Side-chain swaps in a minibinder against a ChrR-like cupin

The target was a bacterial ChrR-like cupin domain-containing protein.

Target sequence: MLDEAVNCNSMEWQEAGEPYYRGTQIKILREDKDGRSVILKLPKGFRMEGHTHIHNEQHFILKGQYEMNGQVFSQGTYQLIHTDMTHGPFTSETGAEVLIIWQKS

Starting binder: RPRLKGIARFEFQAFITPRPDGATRTYVLDFFDADDNFLERVIDQGLLEAPPDELERELRAAAREGRATFEAHARRVDRRRRAAQ

A model of the two together, with the target as the first chain:
Amino acid sequence: MLDEAVNCNSMEWQEAGEPYYRGTQIKILREDKDGRSVILKLPKGFRMEGHTHIHNEQHFILKGQYEMNGQVFSQGTYQLIHTDMTHGPFTSETGAEVLIIWQKS
Amino acid sequence: RPRLKGIARFEFQAFITPRPDGATRTYVLDFFDADDNFLERVIDQGLLEAPPDELERELRAAAREGRATFEAHARRVDRRRRAAQ
């Protein structure tokens, strides 16, 4: 992997697939054995149950917002999600686009 | 009555999503207490690195190994949750 730059605007959205809520879409910026960087597009009415991850994740909200535990997280919000933190449940009434990155240490 | 909720049952699922350069695998492990109340979901996604003719074999091996890893992680999360109550 020699080219570390991609322009997501030249990529097409794909279906995110199970277990994501129906209609959730994804752009995969990087995916290898050590990590993953994606943009996840949440449709209006998105829902997802709370869950944890076995690797720390970074989230940055590019557009829109989502709600978690009665709190709204909107465009420009950065989150570092630690492996021992339950993340969610969440909803997004309006939809959102979120940059999600994890890297195996 | 303690809210504890120890993990009593697990469900494991593996999803494979085809991509132009291979496949994304998603492992989901769900945990339930003795009353079948949902406790926690653990999700892990990544590249499924397998040649096309070896893909099924790699999926089965990864699922077995992944399940053990996720069970260990989920017990860690569960202990932390109980300690915080």
């Amino acid at each position: 992997m020699l080219d570390e730059a991609v322009n997501c605007n030249s990529m097409e959205w794909q279906e995110a697939g199970e277990p994501y809520y129906r209609g959730t879409q994804i752009k995969i910026l990087r995916e290898d054995k050590d990590g993953r960087s994606v943009i996840l597009k949440l449709p209006k009415g998105f829902r997802m149950e709370g869950h944890t991850h076995i690797h720390n994740e970074q989230h940055f909200i590019l557009k829109g917002q989502y709600e978690m535990n009665g709190q709204v997280f909107s465009q420009g919000t950065y989150q570092l999600i630690h492996t021992d933190m339950t993340h969610g449940p969440f909803t997004s009434e309006t939809g959102a686009e979120v940059l999600i990155i994890w890297q195996k240490s | 009555r303690p809210r504890l909720k120890g993990i009593a049952r697990f469900e494991f699922q593996a999803f494979i999503t085809p991509r132009p350069d291979g496949a994304t695998r998603t492992y989901v492990l769900d945990f339930f207490d003795a009353d079948d109340n949902f406790l926690e979901r653990v999700i892990d996604q990544g590249l499924l690195e397998a040649p096309p003719d070896e893909l099924e074999r790699e999926l089965r091996a990864a699922a077995r190994e992944g399940r053990a890893t996720f069970e260990a992680h989920a017990r860690r999360v569960d202990r932390r949750r109980r300690a915080a109550q």

Nothing was measured in a lab: every structure and effect came from computer prediction.

In round 1, the binder swaps p.Thr26Asn + p.Phe70Leu were predicted to improve binding. Thr26, on the binder's second strand, had rested against target Pro19, and Phe70, on its helix, against target Ile54. Both replacements only grazed the target, and a hydrogen bond from binder Glu40 to the backbone of target Thr52 disappeared, so the contacts did not explain the gain. This became the best design so far.

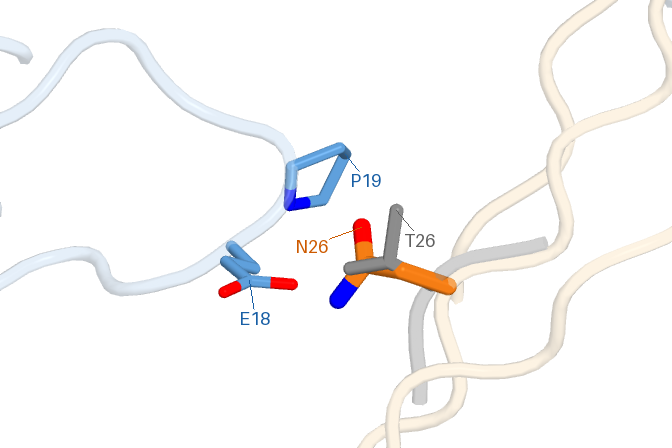
The p.Thr26Asn swap near target Glu18 and Pro19, with the old side chain gray, the new one orange and target residues blue. Dashes in these pictures mark polar contacts in a single prediction; some don't hold up in repeat predictions, and the text doesn't count them.

Round 2 tried p.Glu40Ala, and predicted binding was essentially unchanged. Glu40, in a binder loop, had touched target His51 and Thr52 and hydrogen-bonded to Thr86, whereas alanine hardly reached the target. New contacts nearby, including a backbone hydrogen bond between binder Arg41 and target Gly50, may have compensated. The swap was not kept.

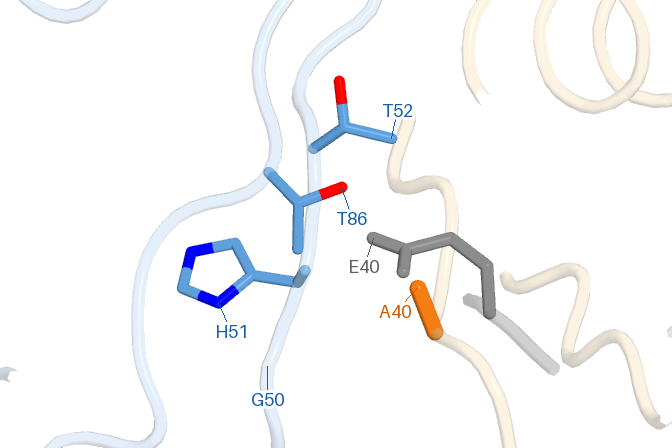
The p.Glu40Ala swap beside target Gly50, His51, Thr52 and Thr86.

With p.Glu40His + p.Gly46Met in round 3, computed binding went down. Histidine still lay against target His51 and Thr52 but lacked the hydrogen bond to Thr86. On the binder's third strand, Gly46 had brushed target Glu31, while methionine found no lasting partner. Either swap could have been responsible, and both were dropped.

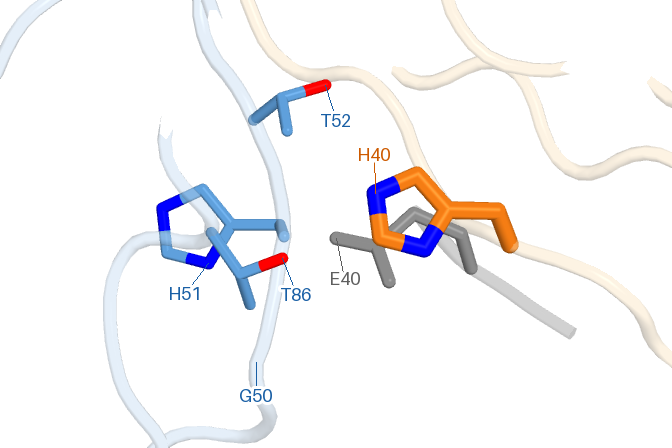
The p.Glu40His swap beside target His51, Thr52 and Thr86.

Round 4 made p.Thr24Asp, and predicted affinity decreased sharply. Thr24, on the binder's second strand, had touched and hydrogen-bonded to target Glu31. The variant could not be placed reliably on the target, plausibly because aspartate brought a negative charge next to that glutamate.

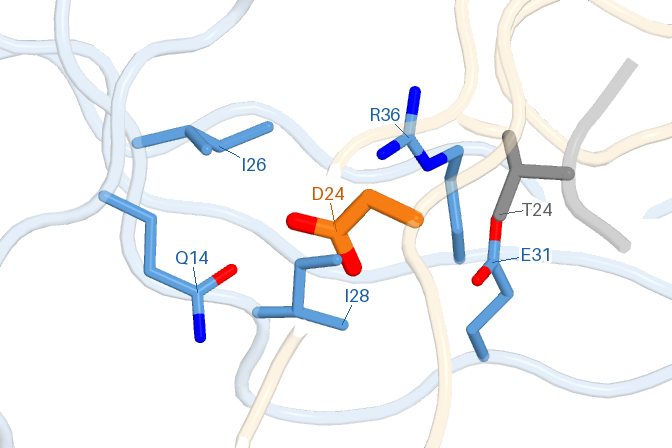
The p.Thr24Asp swap, overlaid on the earlier pose, near target Ile28, Glu31 and Arg36.

Round 5, p.Thr24Lys, was predicted to impair binding severely. Lysine might have been expected to pair with target Glu31, yet no dependable complex emerged. Since both charges fared badly, this position probably preferred an uncharged side chain, and threonine stayed.

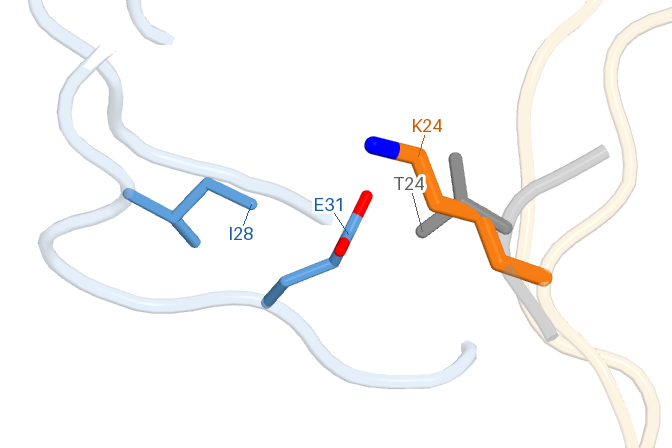
The p.Thr24Lys swap near target Ile28 and Glu31.

After p.Glu40Phe + p.Leu70Met in round 6, predicted binding was much weaker. The pair removed the binder glutamate that bonded to target Thr86 and altered a light helix contact with target Ile54. The binder's placement became uncertain, leaving no contacts from which to assign blame.

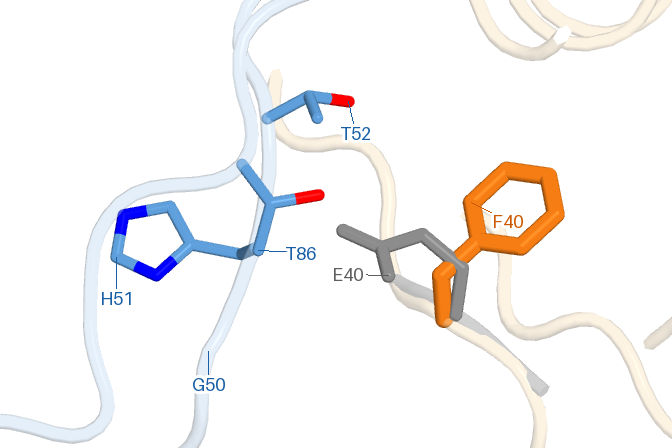
The p.Glu40Phe swap beside target His51, Thr52 and Thr86.

Round 7 combined p.Phe15Arg + p.Val77Ser, and computed binding went down steeply. Phe15, on the binder's first strand, had leaned on target Glu18, and Val77, on its helix, on target Asp84. No trustworthy arrangement remained, perhaps because two nonpolar packing surfaces had become polar.

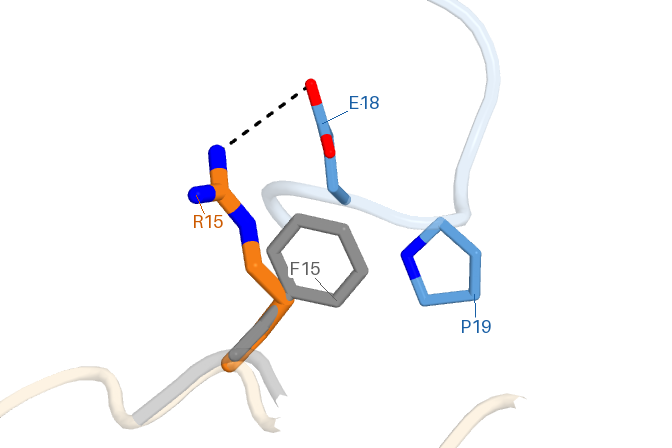
The p.Phe15Arg swap near target Glu18 and Pro19.

In round 8, p.Asp44Phe was predicted to diminish binding greatly. Asp44, on the binder's third strand, had lain against target Ile54. A hydrophobic ring might seem a natural partner for isoleucine, but the variant had no clear docking position. The ring may have been too bulky there.

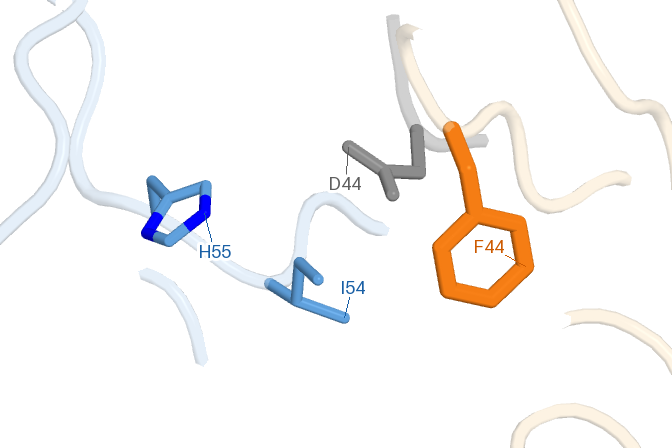
The p.Asp44Phe swap near target Ile54 and His55.

Round 9 introduced p.Phe15Ile + p.Glu40Lys, and predicted affinity decreased markedly. One swap removed the ring beside target Glu18, and the other reversed the charge facing target His51, Thr52 and Thr86. The complex was too uncertain to interpret, although both pairs that removed binder Phe15 had now fared badly.

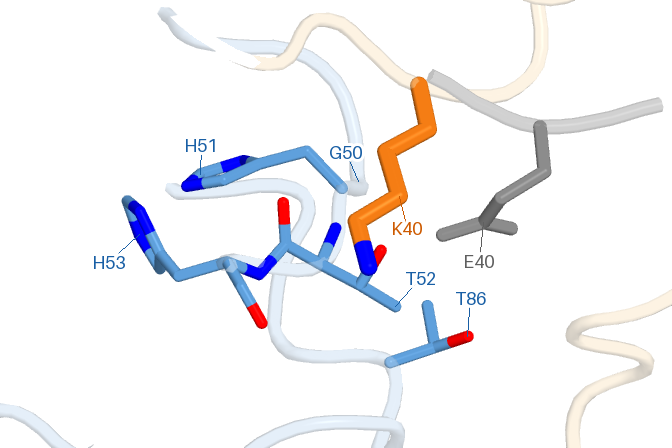
The p.Glu40Lys swap, overlaid on the earlier pose, near target His51, Thr52 and Thr86.

For p.Ile43His + p.His73Asn in round 10, predicted binding was far weaker. Ile43, on the binder's third strand, had contacted target His51 and His53 while pairing its backbone with target Thr52. His73, on the binder's helix, had hydrogen-bonded to target Thr52 and Asp84. Disturbing either site could explain why no convincing complex formed.

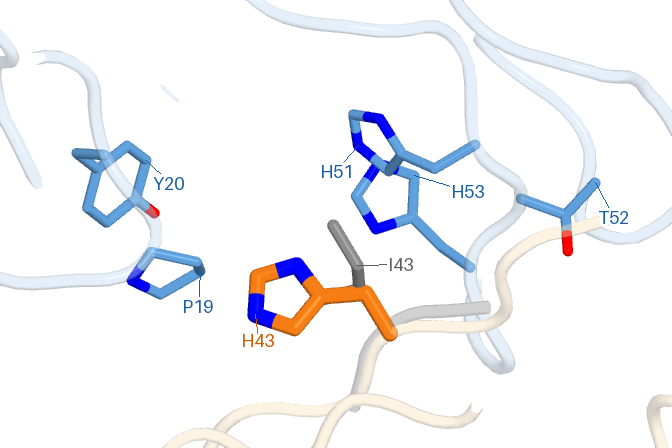
The p.Ile43His swap near target His51, Thr52 and His53.

Round 11 paired p.Glu40Phe + p.Ile43Gly, which was predicted to impair binding heavily. The variant had no reliable placement. Glycine removed the side chain that met target His51 and His53, and its flexibility may have loosened the strand pairing, though its effect was not isolated.

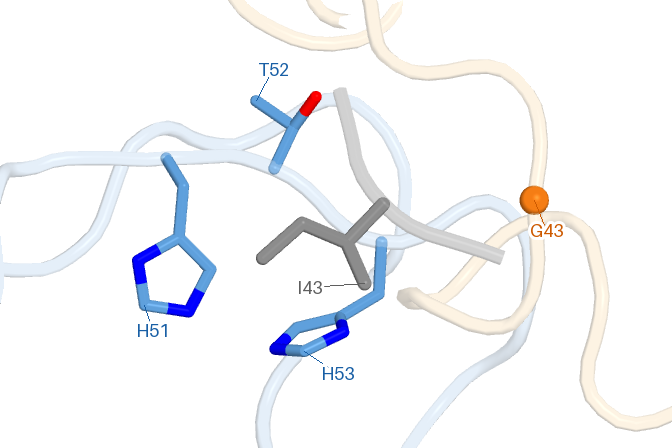
The p.Ile43Gly swap, overlaid on the earlier pose, near target His51, Thr52 and His53.

With p.Arg80Trp in round 12, computed binding went down a long way. Arg80, on the binder's helix, had formed a salt bridge with target Asp84. Bulky, neutral tryptophan could not supply that attraction, a likely reason the docking became uncertain. The round 1 design remained the best design so far.

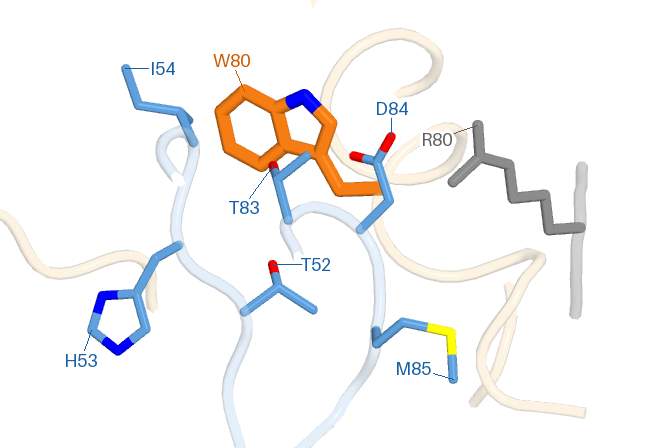
The p.Arg80Trp swap, overlaid on the earlier pose, near target Thr83 and Asp84.

Round 13, p.Thr24Phe + p.Glu40Phe, was predicted to boost binding. Binder Phe24 gave up threonine's hydrogen bond but lay against target Glu31 and Arg36, whose long side chains can offer a ring some packing surface. Binder Phe40 rested on target Thr86. Nearby, binder Phe38 met target Glu49 and binder Arg41 paired its backbone with target Gly50, although hydrogen bonds to target Arg36 and Thr52 were lost elsewhere. Both swaps entered the best design so far, with neither earning sole credit. The same Phe40 had appeared in two losing pairs, which showed how poorly a pair can reveal the value of one member.

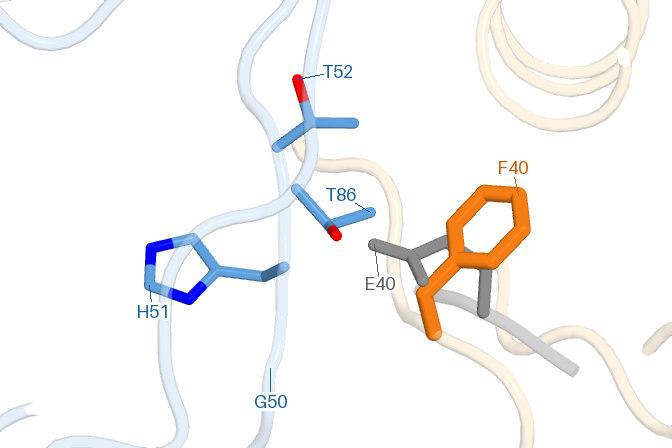
The p.Glu40Phe swap with target Gly50, His51, Thr52 and Thr86.

Round 14 tested p.Ile43Leu + p.Arg80Asp, and predicted affinity decreased greatly. The binder shifted, though its Leu43 kept the packing with target His51 and His53 and the backbone bond to Thr52. Binder Asp80 lost touch with the target. Replacing the salt bridge to target Asp84 with a like charge seemed the likelier cause, consistent with round 12.

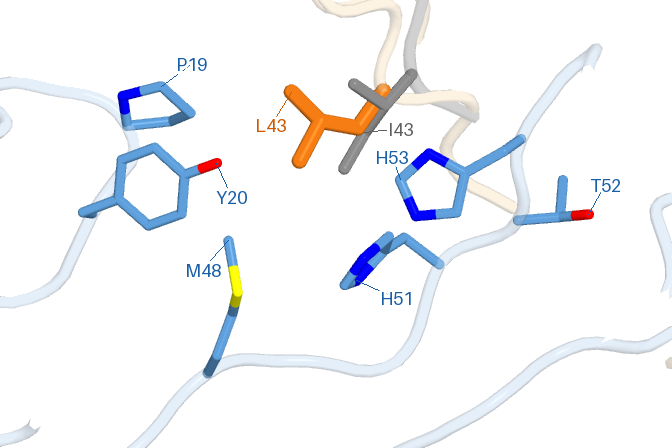
The p.Ile43Leu swap near target His51, Thr52 and His53.

After p.Phe31Pro in round 15, predicted binding was stronger. Neither residue at this position on the binder's second strand made a lasting target contact, so the effect was presumably indirect. Binder Arg41 gained a salt bridge with target Glu49 and binder Phe40 reached target Thr52, while binder Ile43 lost contact with target His53. Proline restricts the backbone and may have adjusted how the neighboring segment sat. The swap joined the best design so far.

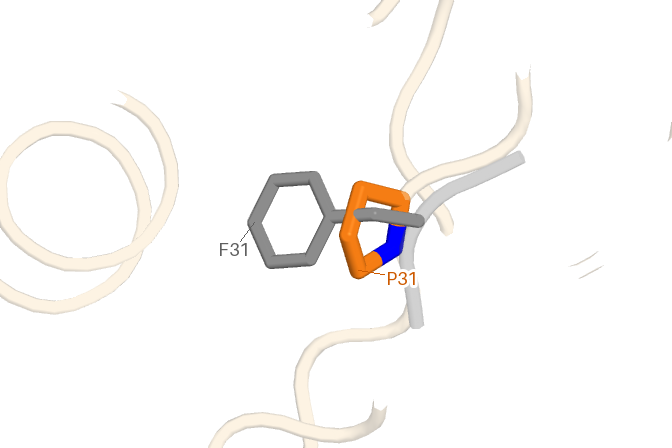
The p.Phe31Pro swap, with no target residue close enough to draw.

In round 16, p.Phe24Leu + p.Arg41Ala was predicted to diminish binding sharply. Binder Leu24 touched target Arg36 but no longer Glu31. Ala41, on the binder's third strand, kept the backbone bonds to target Gly50 and Thr52 but lost the salt bridge to Glu49. Strand pairing apparently could not make up for the missing side-chain contacts.

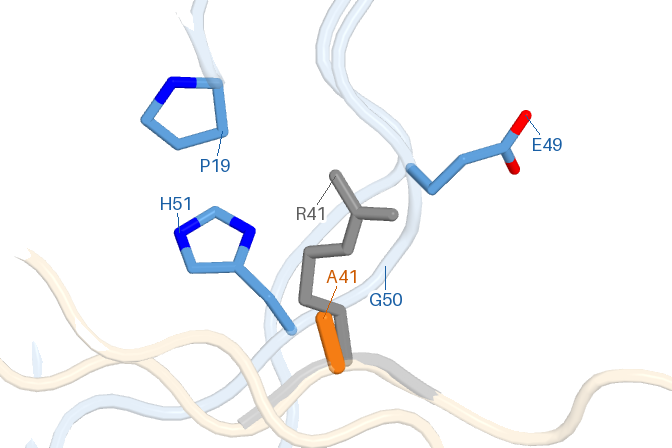
The p.Arg41Ala swap near target Glu49, Gly50 and His51.

Round 17 made p.Phe24Tyr + p.Phe40Met, and computed binding went down substantially. Binder Tyr24 hydrogen-bonded to target Glu31 and touched Ile28 in place of Arg36, while binder Arg19 lost its salt bridge to that same glutamate. Binder Met40 only skimmed target Gly50, Thr52 and Thr86. The added hydrogen bond may have been worth less than the lost charge pair and packing.

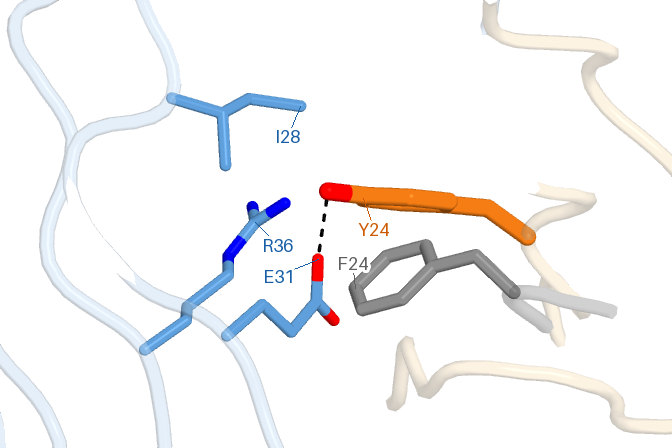
The p.Phe24Tyr swap near target Ile28, Glu31 and Arg36.

With p.Phe40Leu alone in round 18, predicted binding was much weaker. Leucine still touched target Thr52 and Thr86 and added His51, but binder Arg41 lost its salt bridge to target Glu49, and binder His73 its packing against target Thr52. In this design the ring perhaps supported neighboring contacts in a way leucine could not.

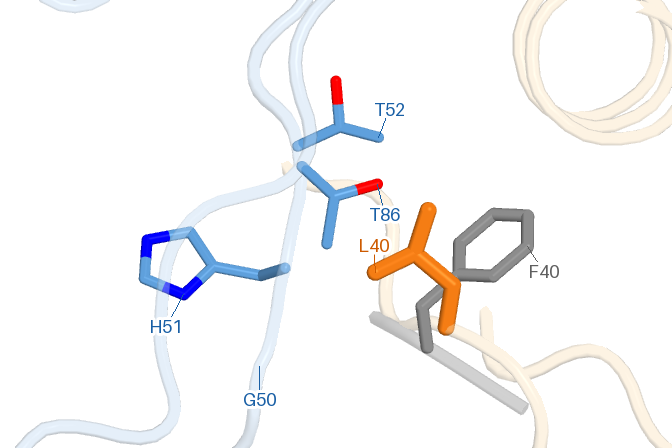
The p.Phe40Leu swap beside target His51, Thr52 and Thr86.

Round 19 combined p.Phe38Asp + p.Arg41Ser, and predicted affinity decreased steeply. The binder's loop residue Phe38 and its Arg41 had both engaged target Glu49. The variant could not be docked with any certainty, plausibly because it removed a positive charge and added a negative one beside that glutamate.

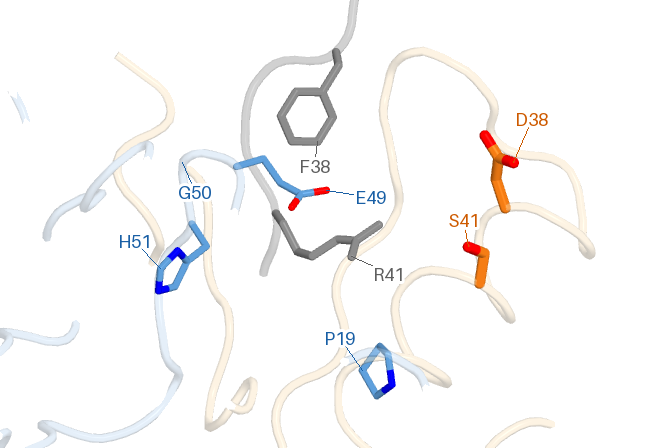
The p.Phe38Asp + p.Arg41Ser swaps, overlaid on the earlier pose, near target Glu49, Gly50 and His51.

The overall best was the round 15 design, carrying p.Thr24Phe + p.Thr26Asn + p.Phe31Pro + p.Glu40Phe + p.Phe70Leu. Its predicted binding was far stronger than the starting binder's, and its interface was modelled with confidence.

Final binder: RPRLKGIARFEFQAFITPRPDGAFRNYVLDPFDADDNFLFRVIDQGLLEAPPDELERELRAAAREGRATLEAHARRVDRRRRAAQ

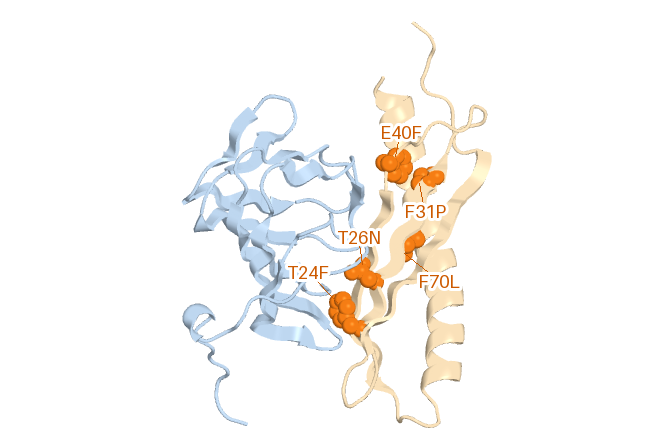
The final complex, with the target pale blue, the binder pale orange and side chains that differ from the start as orange spheres.

The predictions favored a binder whose third strand paired, through the backbones of Arg41 and Ile43, with target Gly50, Thr52 and Ile54. Around that strand they favored positive charges facing the target's acids: binder Arg41 for target Glu49, binder Arg80 for target Asp84 and, though never swapped, binder Arg19 for target Glu31. Phenylalanine suited binder position 40, against target Thr52 and Thr86, and position 24, against target Glu31 and Arg36. Proline was preferred at binder position 31, outside the contact surface. Paired swaps also suggested, less firmly, keeping the binder's rings at 15 and 38, its hydrophobic Ile43 and its hydrogen-bonding His73. The binder changes to avoid, by these predictions, were either charge at 24, leucine in place of the ring at 40, a bulky ring at 44, and loss of the arginine at 80 or, probably, at 41.